A binder for this site on a DUF3616 domain-containing protein from an unclassified Mesorhizobium faces a mixed chemical problem. The surface presents strand backbone that can hydrogen-bond, hydrophobic side chains that can be covered, and charged groups that need either water or a partner. All structures and outcomes here are computational predictions, untested by experiment.

The target sequence is: MSFLDLGSLAICDLSQNGTDIFIIAGLVGDAMGPFRLYRWKPDVTPLIQHPEKLYDWPTGSEKPEGLCFLERNGKPGHLIVYDRPDESRIEGSAYAADWMATD

The starting design, a 94-residue minibinder, is: GRPFFRRRRRLVDDPNGRLTFRPDVLLTLNPDDTISITDEDGDTDIIPLSSPDFQGQNFRFVRDDDGNLYLERVTTVDGRTTVRRILINQPLPQ

Backbone model:
Amino acid sequence: MSFLDLGSLAICDLSQNGTDIFIIAGLVGDAMGPFRLYRWKPDVTPLIQHPEKLYDWPTGSEKPEGLCFLERNGKPGHLIVYDRPDESRIEGSAYAADWMATD
Amino acid sequence: GRPFFRRRRRLVDDPNGRLTFRPDVLLTLNPDDTISITDEDGDTDIIPLSSPDFQGQNFRFVRDDDGNLYLERVTTVDGRTTVRRILINQPLPQ
């Protein structure tokens, strides 16, 4: 059993890319932040693991809720989708997501 | 058009800058249970909803009987299983 140090945040979502695990961390419930993105390389030895912090979403912007691995043009990356998205993300029958390269 | 997400979102204390955000991609649910993913340049990837690429540990795309597209998350905490669906796309009004 291992414990993750996410700076007192909880795991909101996970996505795996090879041996790396990417984590959206945030507060429980419907809080609008803080949210952070972490990269974790699992290590079988230490009881406490320290994932690498990759990004802080601006407080109060949007709630990142989903993280899905998606390769585009041969490059690894992740789709990020948001709960209660701003109206500007909804365009007719289309949804504007973020895509984050992670190679 | 919809404004793409163009601001740099790197952490201040990430000196290597290895993580970059790309412009927004548009997700469109097609009648044949595929998702079109279109970037700002018009390049489109078409991926089935059943694709293993969407079979994350707690995450997959789901279409309901009304044609709405959701991101579905399944979470288990203390033996309780919660299924949360985040609406991503809905059919246009007639």

The binder's first strand pairs with the target backbone at Y95, A97 and W99, while its later strands lie over target C68, L70 and V81. Every mutation is in the binder, and each mutant is built on the best design so far.

The first mutant is R2E+V25L+L27H+D39K. Binder V25 and L27 pair with target A97 and Y95 and rest against W99 and L79, respectively. Binder D39 forms a salt bridge with target R72, while R2 has no lasting partner. With these mutations introduced, predicted affinity falls. No reliable bound arrangement emerges, so the new contacts are unknown. A polar histidine among hydrophobic neighbours and a lysine facing arginine are both plausible causes.

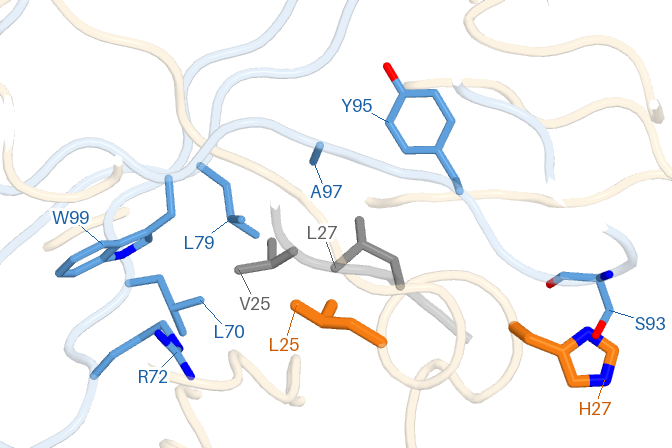
L27H and V25L overlaid on the earlier pose, with old side chains gray, new ones orange, and target residues including L79, Y95 and W99 blue. These views use one predicted model apiece and draw its polar contacts as dashes; the discussion ignores those that don't recur across predictions.

R10W+V25K+L27W changes the same paired strand positions, along with binder R10, which grazes target Y55. The prediction is that this binder may well bind far less avidly. Again it cannot be placed with confidence. Burying a charge or crowding the strand with tryptophan could disrupt the pairing, and the starting design stays.

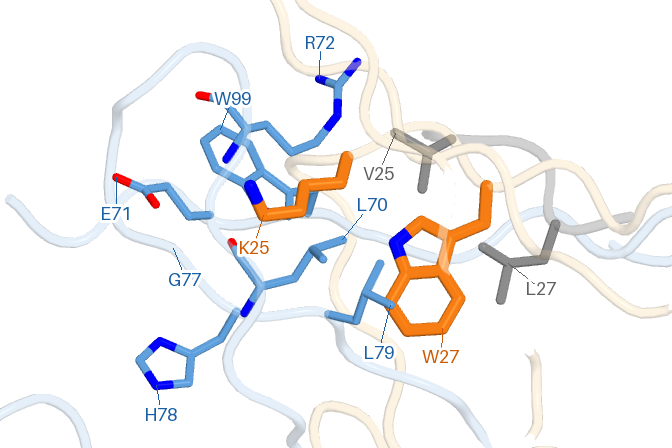
L27W and V25K overlaid on the earlier pose, near target L70, R72, L79 and W99.

In V12P+L71Y+N89S, binder V12 is a loop residue with no regular contact, L71 in the fifth strand touches target V81, and N89 hydrogen-bonds to the backbone of target S93. Per the model, binding moves sharply upward, and all three mutations are carried forward. The tyrosine keeps target V81, adds G66, and hydrogen-bonds to D13 and the L67 backbone. The proline reaches target Y55 and P58, while the serine preserves the S93 bond. Tyrosine's pairing of a ring with a hydroxyl seems suited to this partly polar patch, but proline may also help by stiffening the loop.

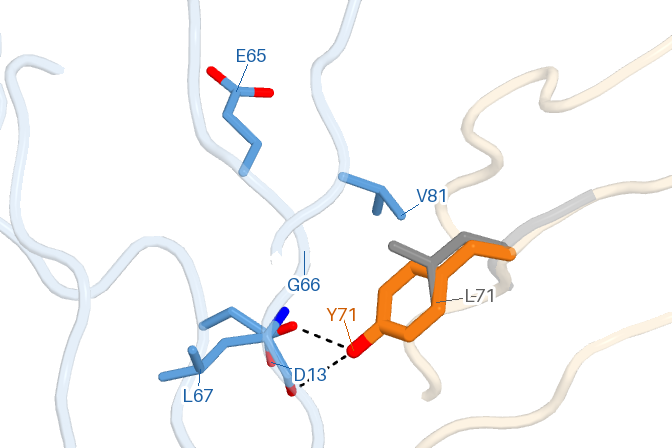
L71Y beside target D13, G66, L67 and V81.

I88L alters a sixth-strand residue lying against target V81 and Y95. In a word, predicted binding is better, and the leucine is kept. It touches the same partners, so the contacts do not explain the gain. Moving the side chain's branch farther from the backbone may simply improve the fit.

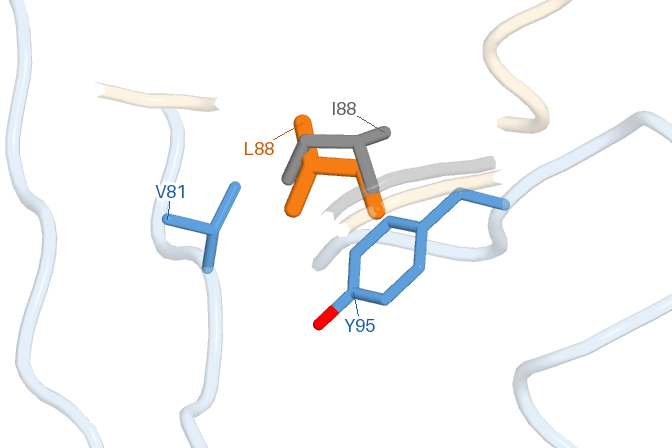
I88L beside target V81 and Y95.

F61R replaces a fourth-strand ring that covers target C68 and L79. This mutant is predicted to be a much weaker binder than the best design so far. It yields no trustworthy complex, probably because arginine would have to shed water to occupy a hydrophobic spot.

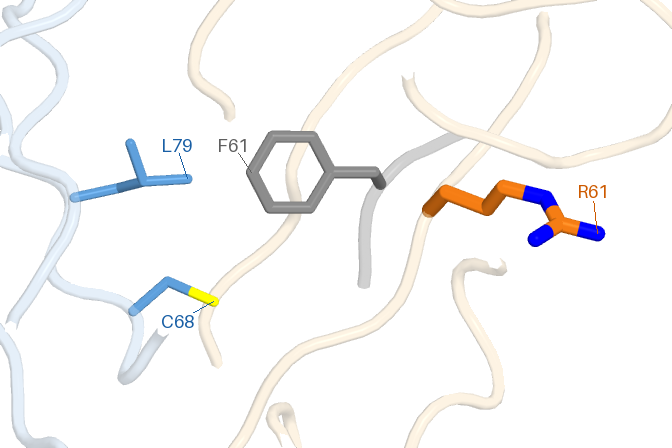
F61R with target C68 and L79.

D24I+Y71L+R84T exchanges the tyrosine bonded to target D13 and L67. It also changes binder D24, which touches target A96 near the like-charged D98, and binder R84, which brushes target E65. Set against the best design so far, its computed binding is inferior. The leucine retains only target V81, and the other new residues contribute little contact. Losing the tyrosine's hydrogen bonds is a likely cause, though not an isolated one.

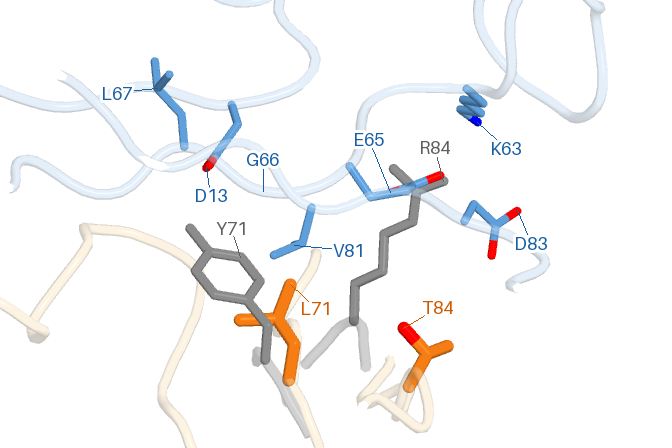
Y71L and R84T among target D13, E65, L67, V81 and D83.

R10H+R22K+F59G involves binder R10, which has no stable contact, R22, which pairs with and leans on target W99, and F59, which touches target C68. With these mutations introduced, modelled affinity holds about steady, and they are not retained. Lysine maintains the target W99 contacts. Glycine gives up target C68, but binder F54 now meets it, which may compensate for the missing ring.

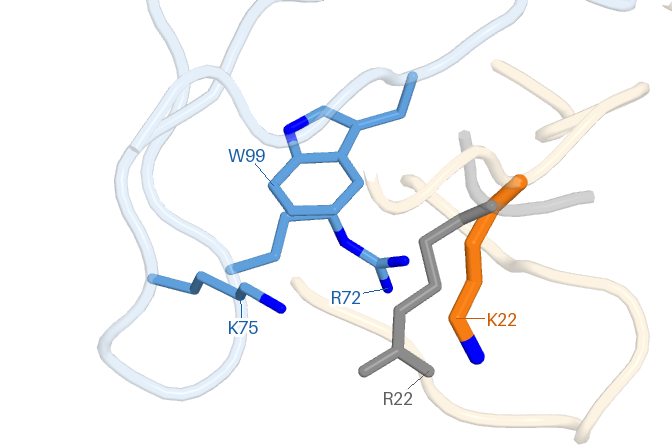
R22K near target R72, K75 and W99.

I86A shortens a sixth-strand side chain that rests on target E65 and D83. The binder is now expected to bind less avidly. Alanine only skims target Y82 and D83, and binder R73 loses its salt bridge to target D13. Even beside acidic residues, a hydrophobic side chain appears useful, perhaps because it covers their carbon atoms.

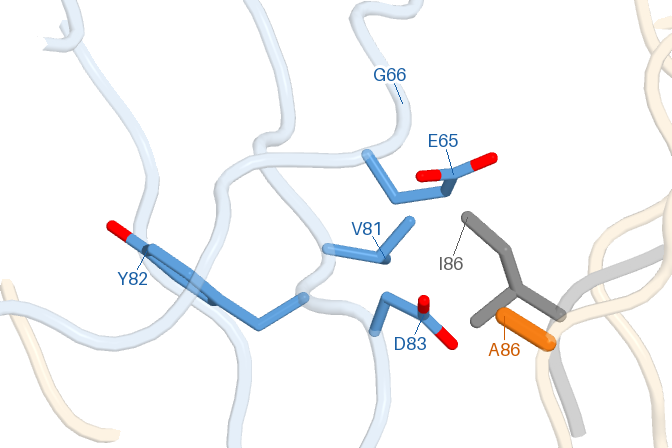
I86A near target E65, Y82 and D83.

G17S adds a side chain at a loop position with no persistent target contact. Per the model, binding moves neither up nor down. Serine makes only glancing contact with target L54, apparently too little to matter, so glycine stays.

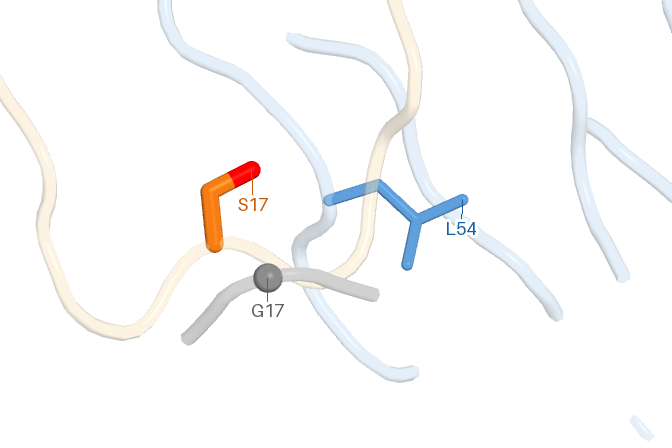
G17S beside target L54.

L19V+T20P+F21Y+L69F mainly changes the approach to the first strand. Binder L19 touches target L37 and M100, T20 pairs with target A101, F21 lies on target Y55 and M100, and binder L69 has no steady partner. The predicted effect, in a word, is neutral, and the set is dropped. Valine touches target L54 and M100, while the new proline and phenylalanine stay unengaged. The backbone bonds to target A101 and W99 pass to binder Y21 and P23, suggesting a roughly even exchange of contacts.

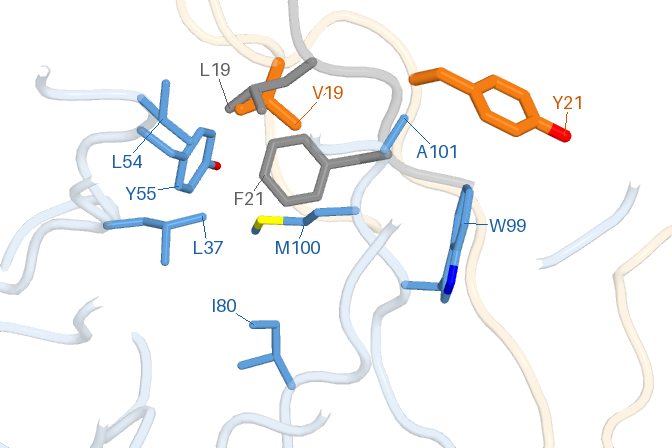
F21Y and L19V near target L54, Y55, W99, M100 and A101.

R22Q removes a positive charge near target K75 from the residue paired with target W99. This mutant is predicted to bind no differently from the best design so far and is not adopted. Glutamine preserves both backbone bonding and packing. Since lysine does too, the position seems fairly indifferent to charge.

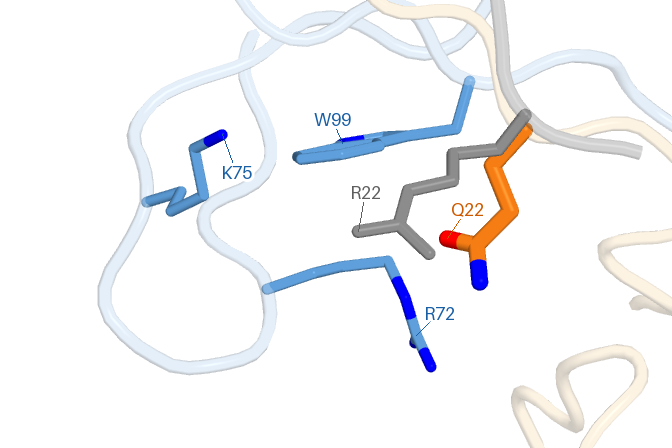
R22Q near target R72, K75 and W99.

In D13Y+R73F+I86G+S89I, the binder's own D13 has no regular contact, whereas R73 forms a salt bridge with the target's D13. Binder I86 covers target E65 and D83, and S89 bonds to target S93. Compared with the best design so far, modelled binding is far inferior. Phenylalanine touches target C12 and D13 but cannot pair charges, isoleucine meets target S93 and Y95 without the hydrogen bond, and the other new residues find no partner. Binder Y71 also loses its bond to target D13. These losses probably compound.

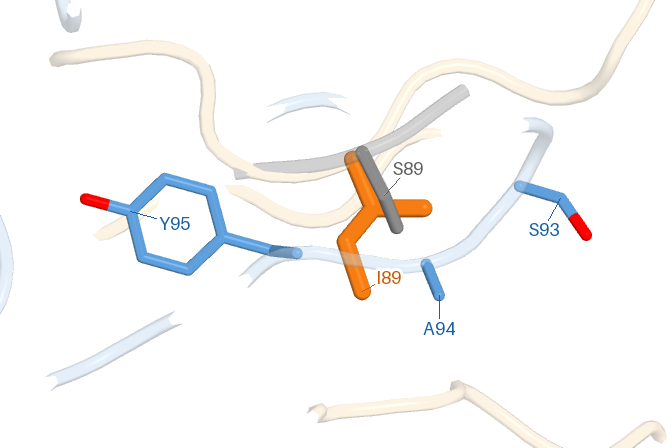
S89I beside target S93, A94 and Y95.

L26I+R84A+I86R changes binder L26, which lies on target A94 and A96, R84, which grazes target E65, and I86, next to target E65 and D83. With these mutations in place, computed affinity falls. Arginine keeps that packing and even forms a salt bridge with target D83, while isoleucine loses target A94 and alanine has no lasting contact. The new bridge may not repay the cost of dehydrating its charges, although the other mutations could be responsible.

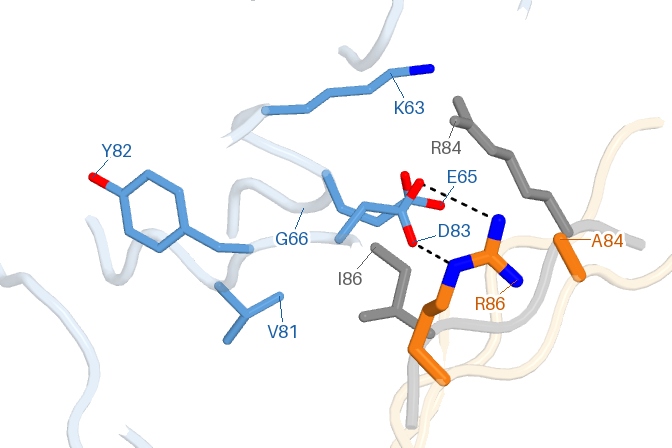
I86R and R84A near target K63, E65 and D83.

I37V+D39N+L88I alters binder I37 on target L70, the D39 salt bridge to target R72, and L88 on target V81 and Y95. By prediction, this binder may well bind less avidly. Valine still reaches target L70 and adds a backbone bond to R72, but asparagine scarcely meets that arginine, and isoleucine loses target V81. The reversal at position 88 agrees with the earlier single mutation, and the missing salt bridge may add to the cost.

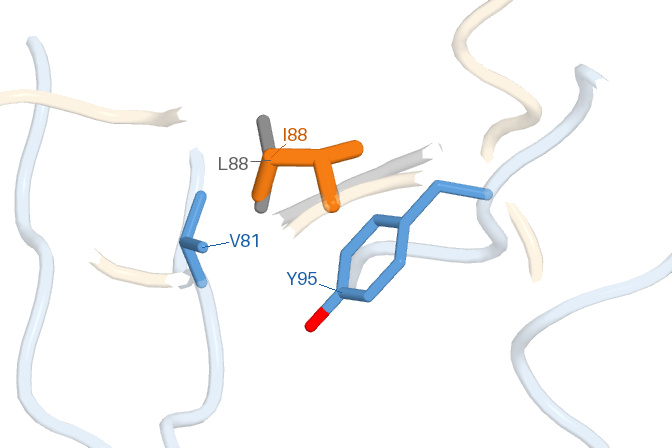
L88I beside target V81 and Y95.

L11N+V25F+L88F replaces binder L11 on target Y55 and W57, V25 on target A97 and W99, and L88 on target V81 and Y95. Per the model, binding moves steeply downward. Asparagine keeps only target Y55, yet both rings retain the old partners, and binder F25 adds target R72 and L79. Contacts alone hardly explain so large a drop. Crowding by the rings or poorer loop packing might.

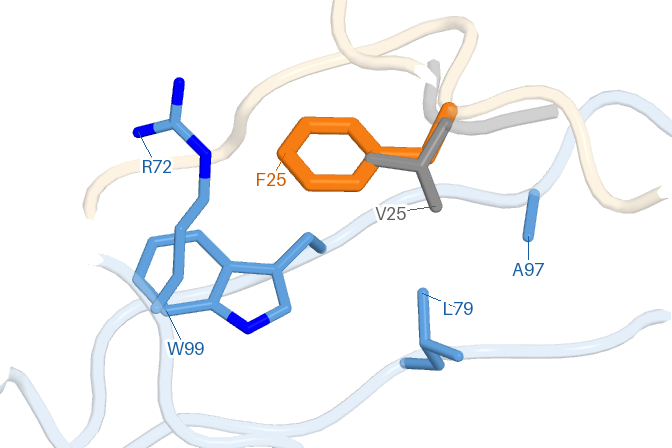
V25F among target R72, L79, A97 and W99.

L26V trims the first-strand residue over target A94 and A96. The one-word summary of this prediction is neutral, so leucine stays. Valine keeps only target A96, while binder F4 gains contact with target R89 and E91. Small gains and losses seem to balance.

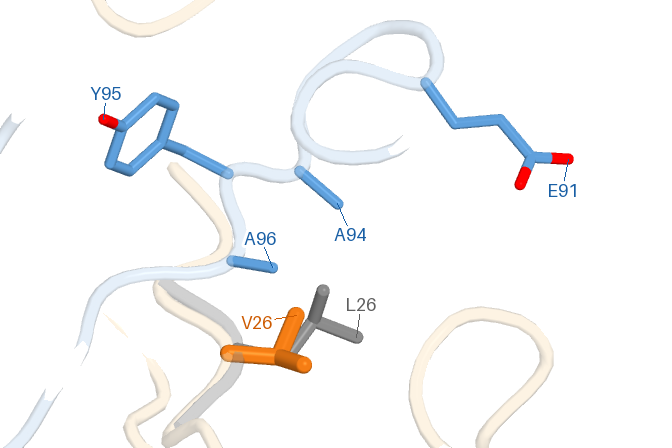
L26V near target E91, A94, Y95 and A96.

R2H+F5N+L88R changes helical R2, which forms a salt bridge with target E91, the unengaged binder F5, and L88 on target V81 and Y95. This mutant is modelled as a far weaker binder than the best design so far. Arginine leaves both hydrophobic partners and merely brushes target I90, while the new helix residues make only faint contacts. Poor tolerance of charge at position 88 is a reasonable inference, with the lost salt bridge a possible contributor.

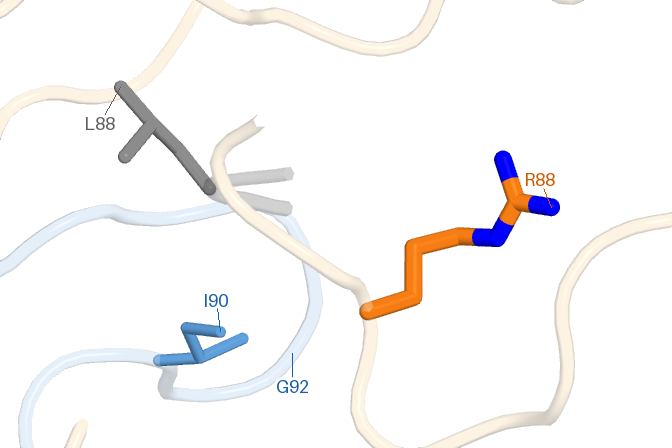
L88R near target I90 and G92, with the old binder overlaid on the new pose.

F21Y+P23Q+D24I+T28V lies wholly in the first strand. Binder F21 touches target Y55 and M100, P23 has no stable partner, D24 sits by target A96 and D98, and T28 grazes target A94. Set against the best design so far, its predicted binding is superior, and all four mutations are kept. Tyrosine pairs with the backbone of target A101, and glutamine pairs with target W99 while hydrogen-bonding to R72. Valine settles on target A94, and isoleucine makes little contact but removes a charge near target D98.

F21Y and D24I have each appeared in sets that brought no gain, which points toward P23Q, T28V or the combination. Unlike proline, glutamine offers a backbone NH and a polar side chain, though no mutant tests it alone.

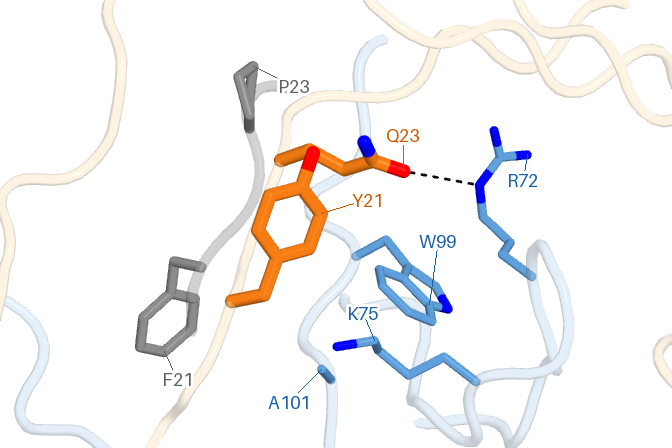
F21Y and P23Q near target R72, W99 and A101, with the old binder overlaid on the new pose.

The best design overall carries V12P+F21Y+P23Q+D24I+T28V+L71Y+I88L+N89S. It has a confidently modelled interface and is predicted to bind far better than the start.

Its sequence is: GRPFFRRRRRLPDDPNGRLTYRQIVLLVLNPDDTISITDEDGDTDIIPLSSPDFQGQNFRFVRDDDGNLYYERVTTVDGRTTVRRILLSQPLPQ

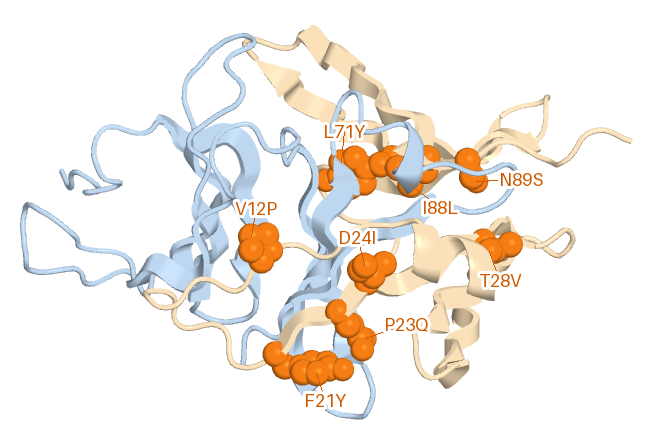
The whole final complex, with the target pale blue, the binder pale orange, and side chains that differ from the start as orange spheres.

The predictions favor a binder strand paired along target Y95 to A101, with compact hydrophobic side chains at binder V25 and L27 and, as part of a group, Y21, Q23 and V28. Over target C68, V81 and Y95, they favor phenylalanine at binder position 61 and leucine at 88, with isoleucine nearby at 86. These three preferences have the support of single mutations. Evidence from combinations also favors tyrosine at binder 71, proline at 12, an acid at 39 facing target R72, and arginine at 73 facing target D13. Binder positions 17, 22, 26 and 59 tolerate the changes tried.

The changes to avoid, by these predictions, are positive charge at binder 25, 61 or 88, oversized rings at 25, 27 or 88, a very small residue at 86, and loss of the flanking salt bridges, bearing in mind that most of these warnings come from mutations made together.